# Substitutions in a nanobody against a PRC-barrel domain protein

The target was a PRC-barrel domain protein from Methanotrichaceae, or possibly one domain of it. The modelled site combined several strands with neighbouring loops.

Target sequence: MQIEITALLDQDVYTQRGIFVGRVDDVVLDPDVGEVSGLALGNVNRSFLDLKGRGIIIPYRGVTAVGDIIITKHFGTVPVPYSDEKKG

Starting nanobody: QVQLQESGGGLVQAGGSLRLSCAKSGRNVDLLIMGWFRQAPGKEREFVAAIFLSLGFTNYADSVKGRFTILRDKGMNTAYLQMNSLEPEDTAVYYCAALPRDQRGPPEYAFWGQGTQVTVSS

At this site the target offered aromatic Y14 and F20, aliphatic I69 and I71, acidic D12 and D68, and a loop containing Q16, R17 and G18. Numbering is sequential along each chain and follows no antibody scheme. All structures were computed, and each substitution's effect was inferred from the predicted interface rather than measured.

## G105S

Nanobody G105, in CDR3, had no steady contact with the target. Its replacement by serine was predicted to be harmless but brought no gain, and the starting design was kept. Serine found no lasting partner either, which probably explained the indifference.

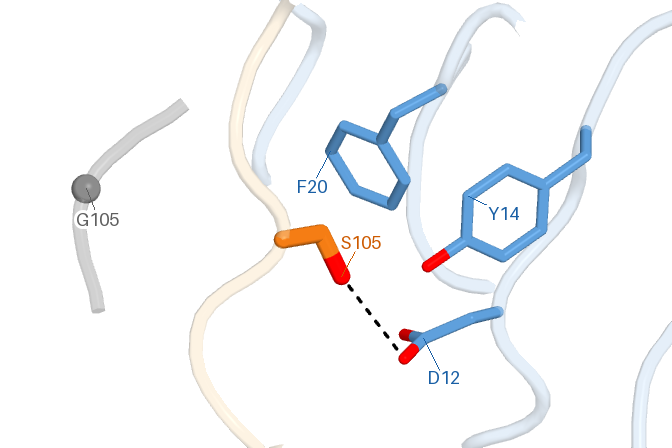
G105S near target D12, Y14 and F20, with the old nanobody laid onto the new pose (old side chain gray, new one orange, target residues blue). Dashes in these pictures mark polar contacts in a single prediction; the description keeps to bonds found in a majority of the models.

## F52P and Y109F

In CDR2, F52 lay against target Y14, Q16, I69 and I71, while Y109 in CDR3 hydrogen-bonded to the backbone of target R17. With proline and phenylalanine in their places, the mutant ranked about the same and was not adopted. It docked differently, with P52 against target D68 and F109 against target Y14, G18 and I69, so it said little about what the original arrangement tolerated.

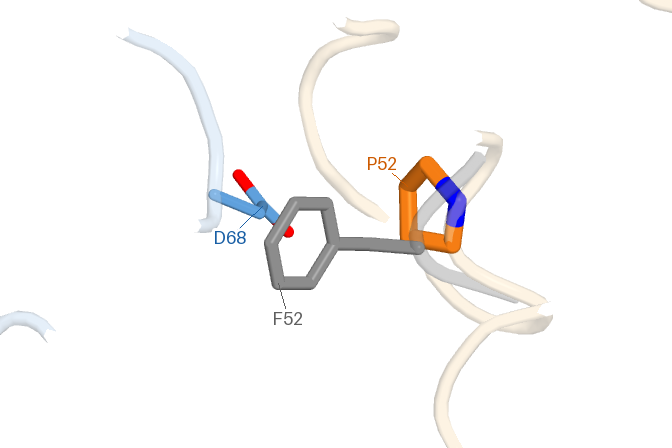
F52P beside target D68, with the old nanobody laid onto the new pose.

## F52L and F57Y

Leucine replaced F52, and tyrosine replaced its CDR2 neighbour F57, which touched target Q16, T64 and I71. Predicted affinity decreased, and no reliable binding mode emerged. Losing one ring or adding a hydroxyl to the other may have disturbed the fit around target I71.

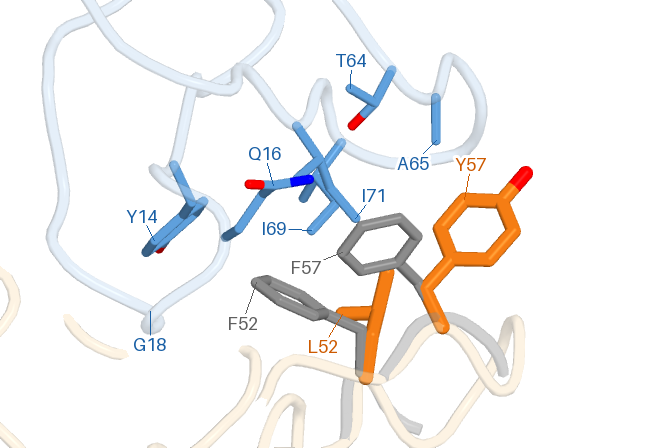
F52L and F57Y laid onto the earlier pose, near target Y14, Q16, T64, I69 and I71.

## I33V and G56D

I33 in CDR1 touched target Y14 and G18, whereas G56 in CDR2 had no steady partner. The mutant carrying valine and aspartate ranked higher and became the best design so far. The shorter V33 touched only target G18, and D56 made no lasting contact, so the contacts did not explain the gain.

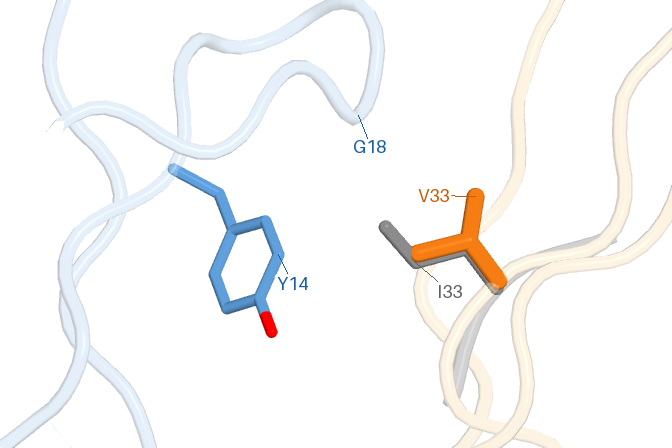
I33V beside target Y14 and G18.

## L31F and P106R

Neither L31 in CDR1 nor P106 in CDR3 engaged the target consistently. When they became phenylalanine and arginine, the modelled interaction got stronger, and both substitutions were carried forward. F31 remained without a partner, and R106 only grazed target F20. An indirect effect on loop shape was possible, but neither substitution could be credited alone.

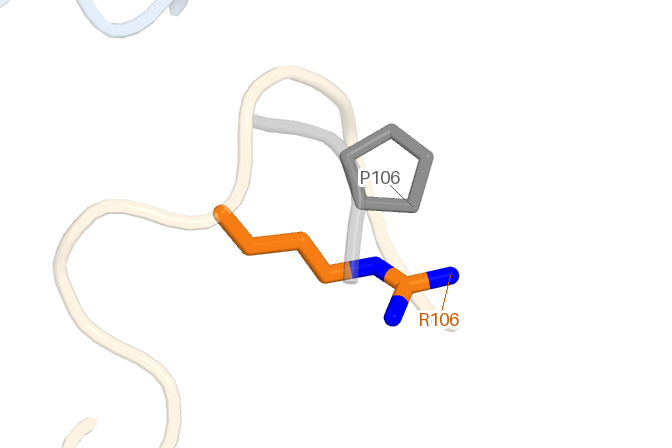
P106R, with the old nanobody laid onto the new pose and no target residue near enough to draw.

## V33I and R106P

This mutant restored the original residues at V33, which rested on target G18, and R106, which brushed target F20. It ranked lower than the best design so far. I33 regained target Y14 and P106 grazed target N45, but nanobody P107 lost its backbone hydrogen bond to target N45, and nanobody Y109 lost contact with target G18. At least one of V33 and R106 therefore seemed useful, perhaps by positioning CDR3.

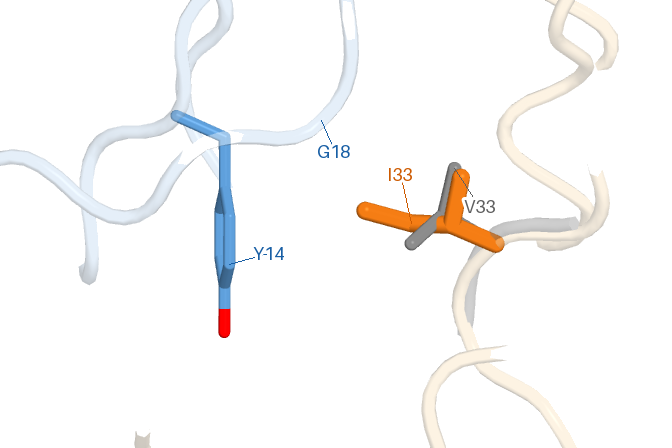
V33I beside target Y14 and G18.

## Y109L

Leucine replaced Y109, which hydrogen-bonded to the backbone of target R17 and lay against target G18. Predicted affinity fell sharply, and the nanobody could not be placed with confidence. Leucine has neither a flat ring nor a hydroxyl, and probably could not engage that loop as tyrosine had.

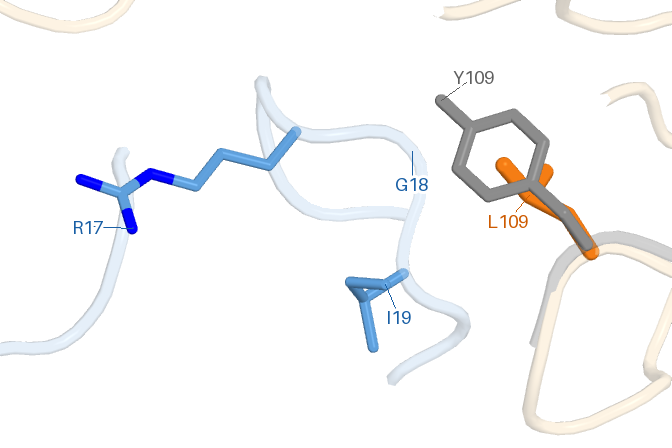
Y109L near target R17, G18 and I19.

## L99F and G105H

In CDR3, L99 touched target Y14, to which the backbone of G105 was by now hydrogen-bonded. Substituting phenylalanine and histidine was predicted to be harmful. Yet F99 still touched target Y14, H105 hydrogen-bonded to target D12 and N43 and lay against D12 and F20, and nanobody R104 gained a backbone hydrogen bond to target Y14. These contacts did not explain the loss; crowding by F99 or the cost of burying histidine might have outweighed them.

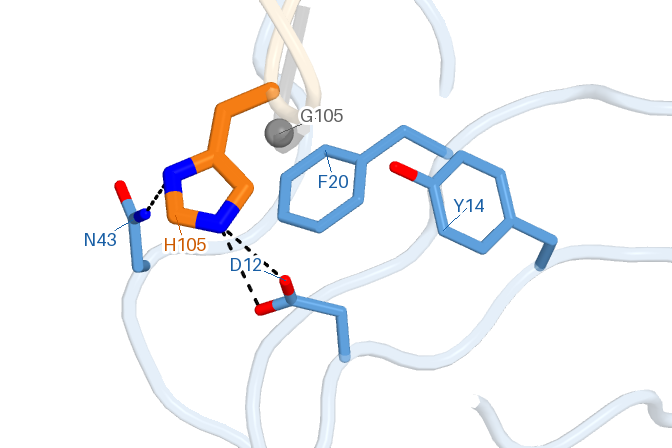
G105H among target D12, Y14, F20 and N43.

## L32W

L32 in CDR1, nestled against target Y14 and I69, was enlarged to tryptophan. The mutant was expected to be a much weaker binder. W32 kept the same partners, while nanobody R104 gained a hydrogen bond to the backbone of target D10. The indole was plausibly too bulky for a space that suited leucine.

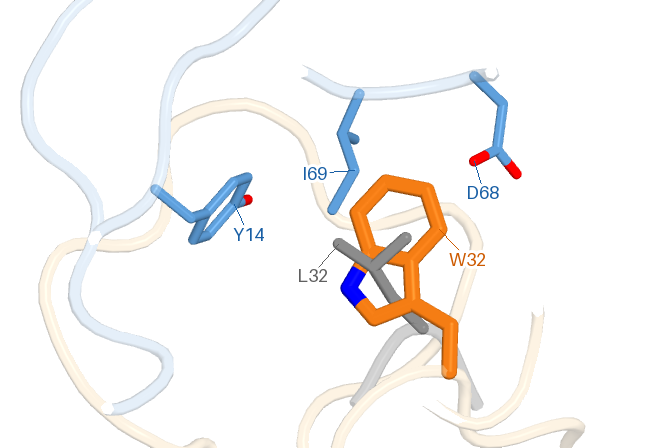
L32W beside target Y14, D68 and I69.

## F57N and L99P

Asparagine replaced F57, which covered target Q16, T64 and I71, and proline replaced L99, which touched target Y14. The modelled interaction became far weaker, with no dependable pose. The loss of aromatic surface in CDR2, a new backbone constraint in CDR3, or both could have been responsible.

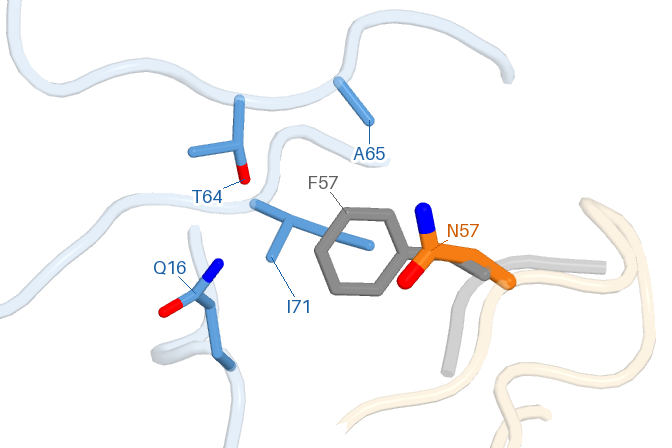
F57N laid onto the earlier pose, near target Q16, T64, A65 and I71.

## L99W and Y109V

L99, beside target Y14, became tryptophan, while Y109, on the target's R17 and G18, became valine. This mutant ranked far lower, and its placement was uncertain. In light of Y109L, removing the tyrosine may have been sufficient, leaving the effect of tryptophan unresolved.

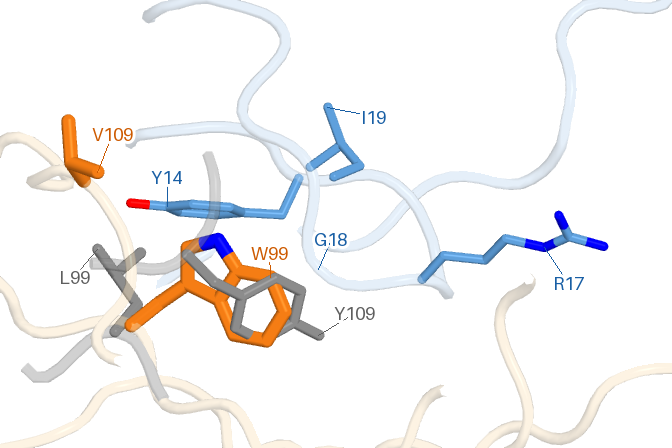
L99W and Y109V laid onto the earlier pose, near target Y14, R17, G18 and I19.

## S54Q and L55F

In CDR2, S54 hydrogen-bonded to target D68, and L55 rested on target I69 and I71. Enlarging them to glutamine and phenylalanine decreased predicted affinity. Q54 nevertheless kept the hydrogen bond and pressed against target D68, while F55 additionally reached target A65, V66 and G67. The contacts offered no clear cause, although the larger side chains may have fitted less comfortably.

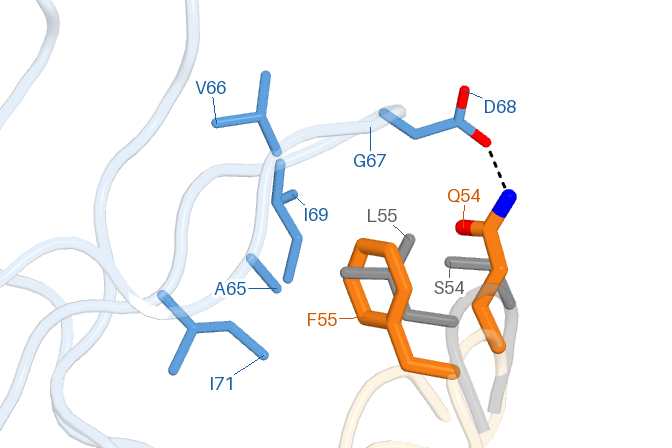
S54Q and L55F beside target A65, V66, G67, D68, I69 and I71.

## Y109R

Arginine was placed at position 109, where tyrosine met target G18 and the backbone of R17. The substitution was predicted to be very harmful, and no convincing complex resulted. Arginine can donate hydrogen bonds, but its flexible chain was probably a poor substitute for the ring, and its charge may have been unwelcome near target R17.

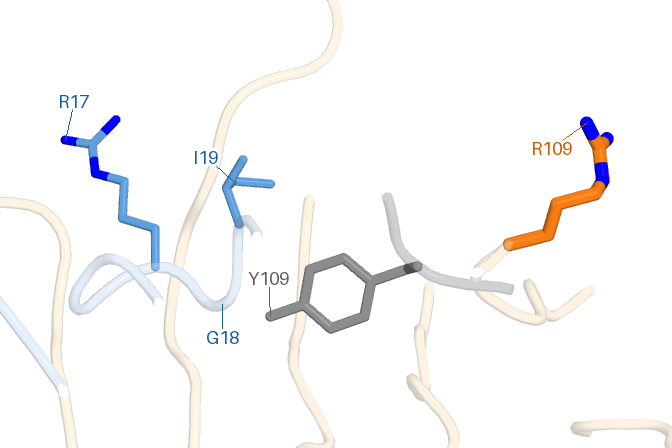
Y109R laid onto the earlier pose, near target R17, G18 and I19.

## L32F and V33R

Phenylalanine replaced L32, which touched target Y14 and I69, and arginine replaced V33, which touched target G18. Predicted affinity dropped steeply, leaving no trustworthy pose. As with L32W, extra bulk in CDR1 was a likely cause, possibly compounded here by burial of a charge.

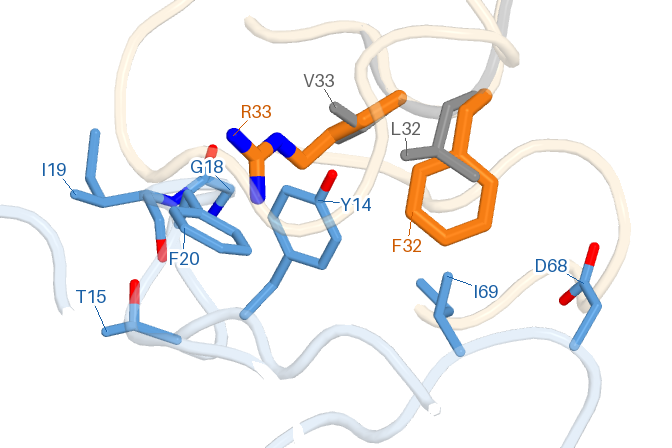
L32F and V33R laid onto the earlier pose, near target residues including Y14, G18 and I69.

## R104F and G105W

R104 in CDR3 formed a salt bridge with target D12 and a hydrogen bond to the backbone of target D68, while the backbone of G105 bonded to target Y14. With phenylalanine and tryptophan there, the mutant ranked far lower. F104 only skimmed target D12, Y14 and F20, W105 scarcely reached target F20, and nanobody Y109 lost contact with target G18. Losing the charge pair was a plausible cause, though tryptophan's size may have contributed.

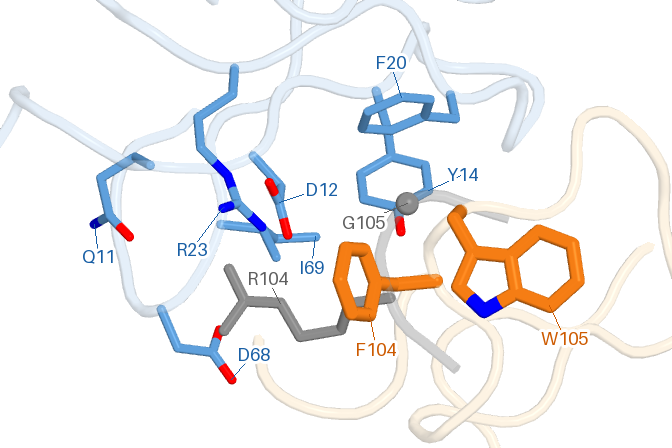
R104F and G105W near target residues including D12, Y14, F20 and D68.

## G105Y

G105, whose backbone hydrogen-bonded to target Y14, was changed to tyrosine alone. Predicted affinity increased, and the substitution was kept. Y105 hydrogen-bonded to target D12 and lay against D12 and F20. Nanobody R104 gained a backbone hydrogen bond to target Y14, while nanobody L99 lost its contact with that residue. Tyrosine apparently supplied both a hydrogen-bond donor and a ring where serine had been too short to engage. Histidine and tryptophan had been tested only alongside other substitutions, so their own merits remained unknown.

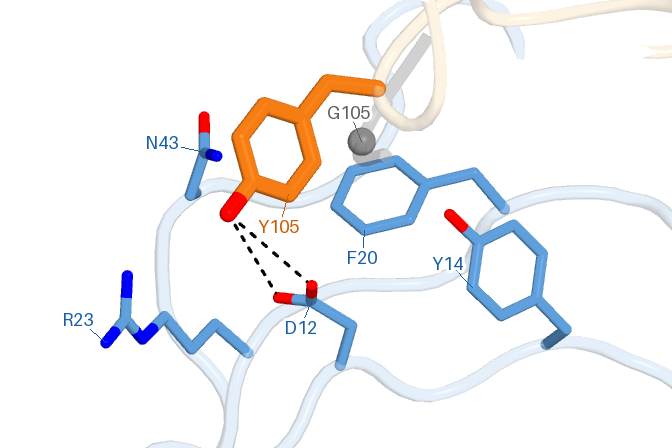
G105Y among target D12, Y14, F20, R23 and N43.

## The design combining L31F, I33V, G56D, G105Y and P106R

The G105Y mutant was the best design overall. It ranked far higher than the starting nanobody, although its interface was predicted with only moderate confidence.

Final nanobody: QVQLQESGGGLVQAGGSLRLSCAKSGRNVDFLVMGWFRQAPGKEREFVAAIFLSLDFTNYADSVKGRFTILRDKGMNTAYLQMNSLEPEDTAVYYCAALPRDQRYRPEYAFWGQGTQVTVSS

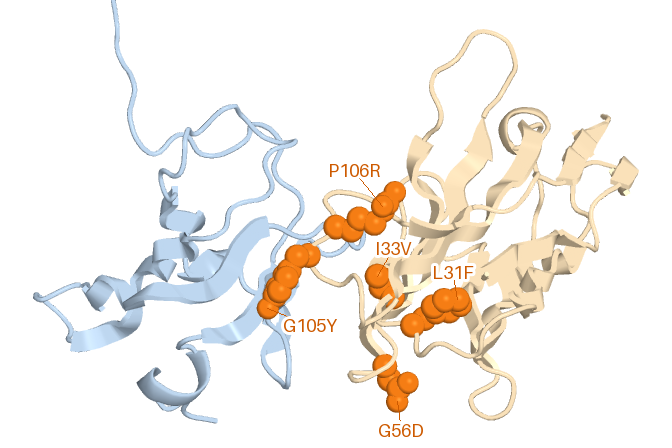
The final complex, with the target pale blue, the nanobody pale orange and side chains differing from the start as orange spheres.

The predictions favored a hydrophobic centre with polar contacts around it. Nanobody L32, F52, L55 and F57 together covered target Y14, Q16, I69 and I71, using leucines and flat aromatic rings, while compact V33 sat against target G18. Tyrosine suited nanobody position 109, against the target's R17 loop, and position 105, against target D12 and F20. The target's acids were met by nanobody R104 at D12, and by nanobody R101 and the small, polar S54 at D68.

The clearest things to avoid, by prediction, were tryptophan at nanobody position 32 and leucine or arginine at 109. Paired substitutions also argued, less specifically, against enlarging positions 33, 54, 55 and 99, removing the ring at 57 or giving up the charge at 104. Extra contacts alone were a poor guide: the predictions favored keeping the hydrophobic side chains close to their original size and adding a hydrogen-bonding ring beside target D12 and F20.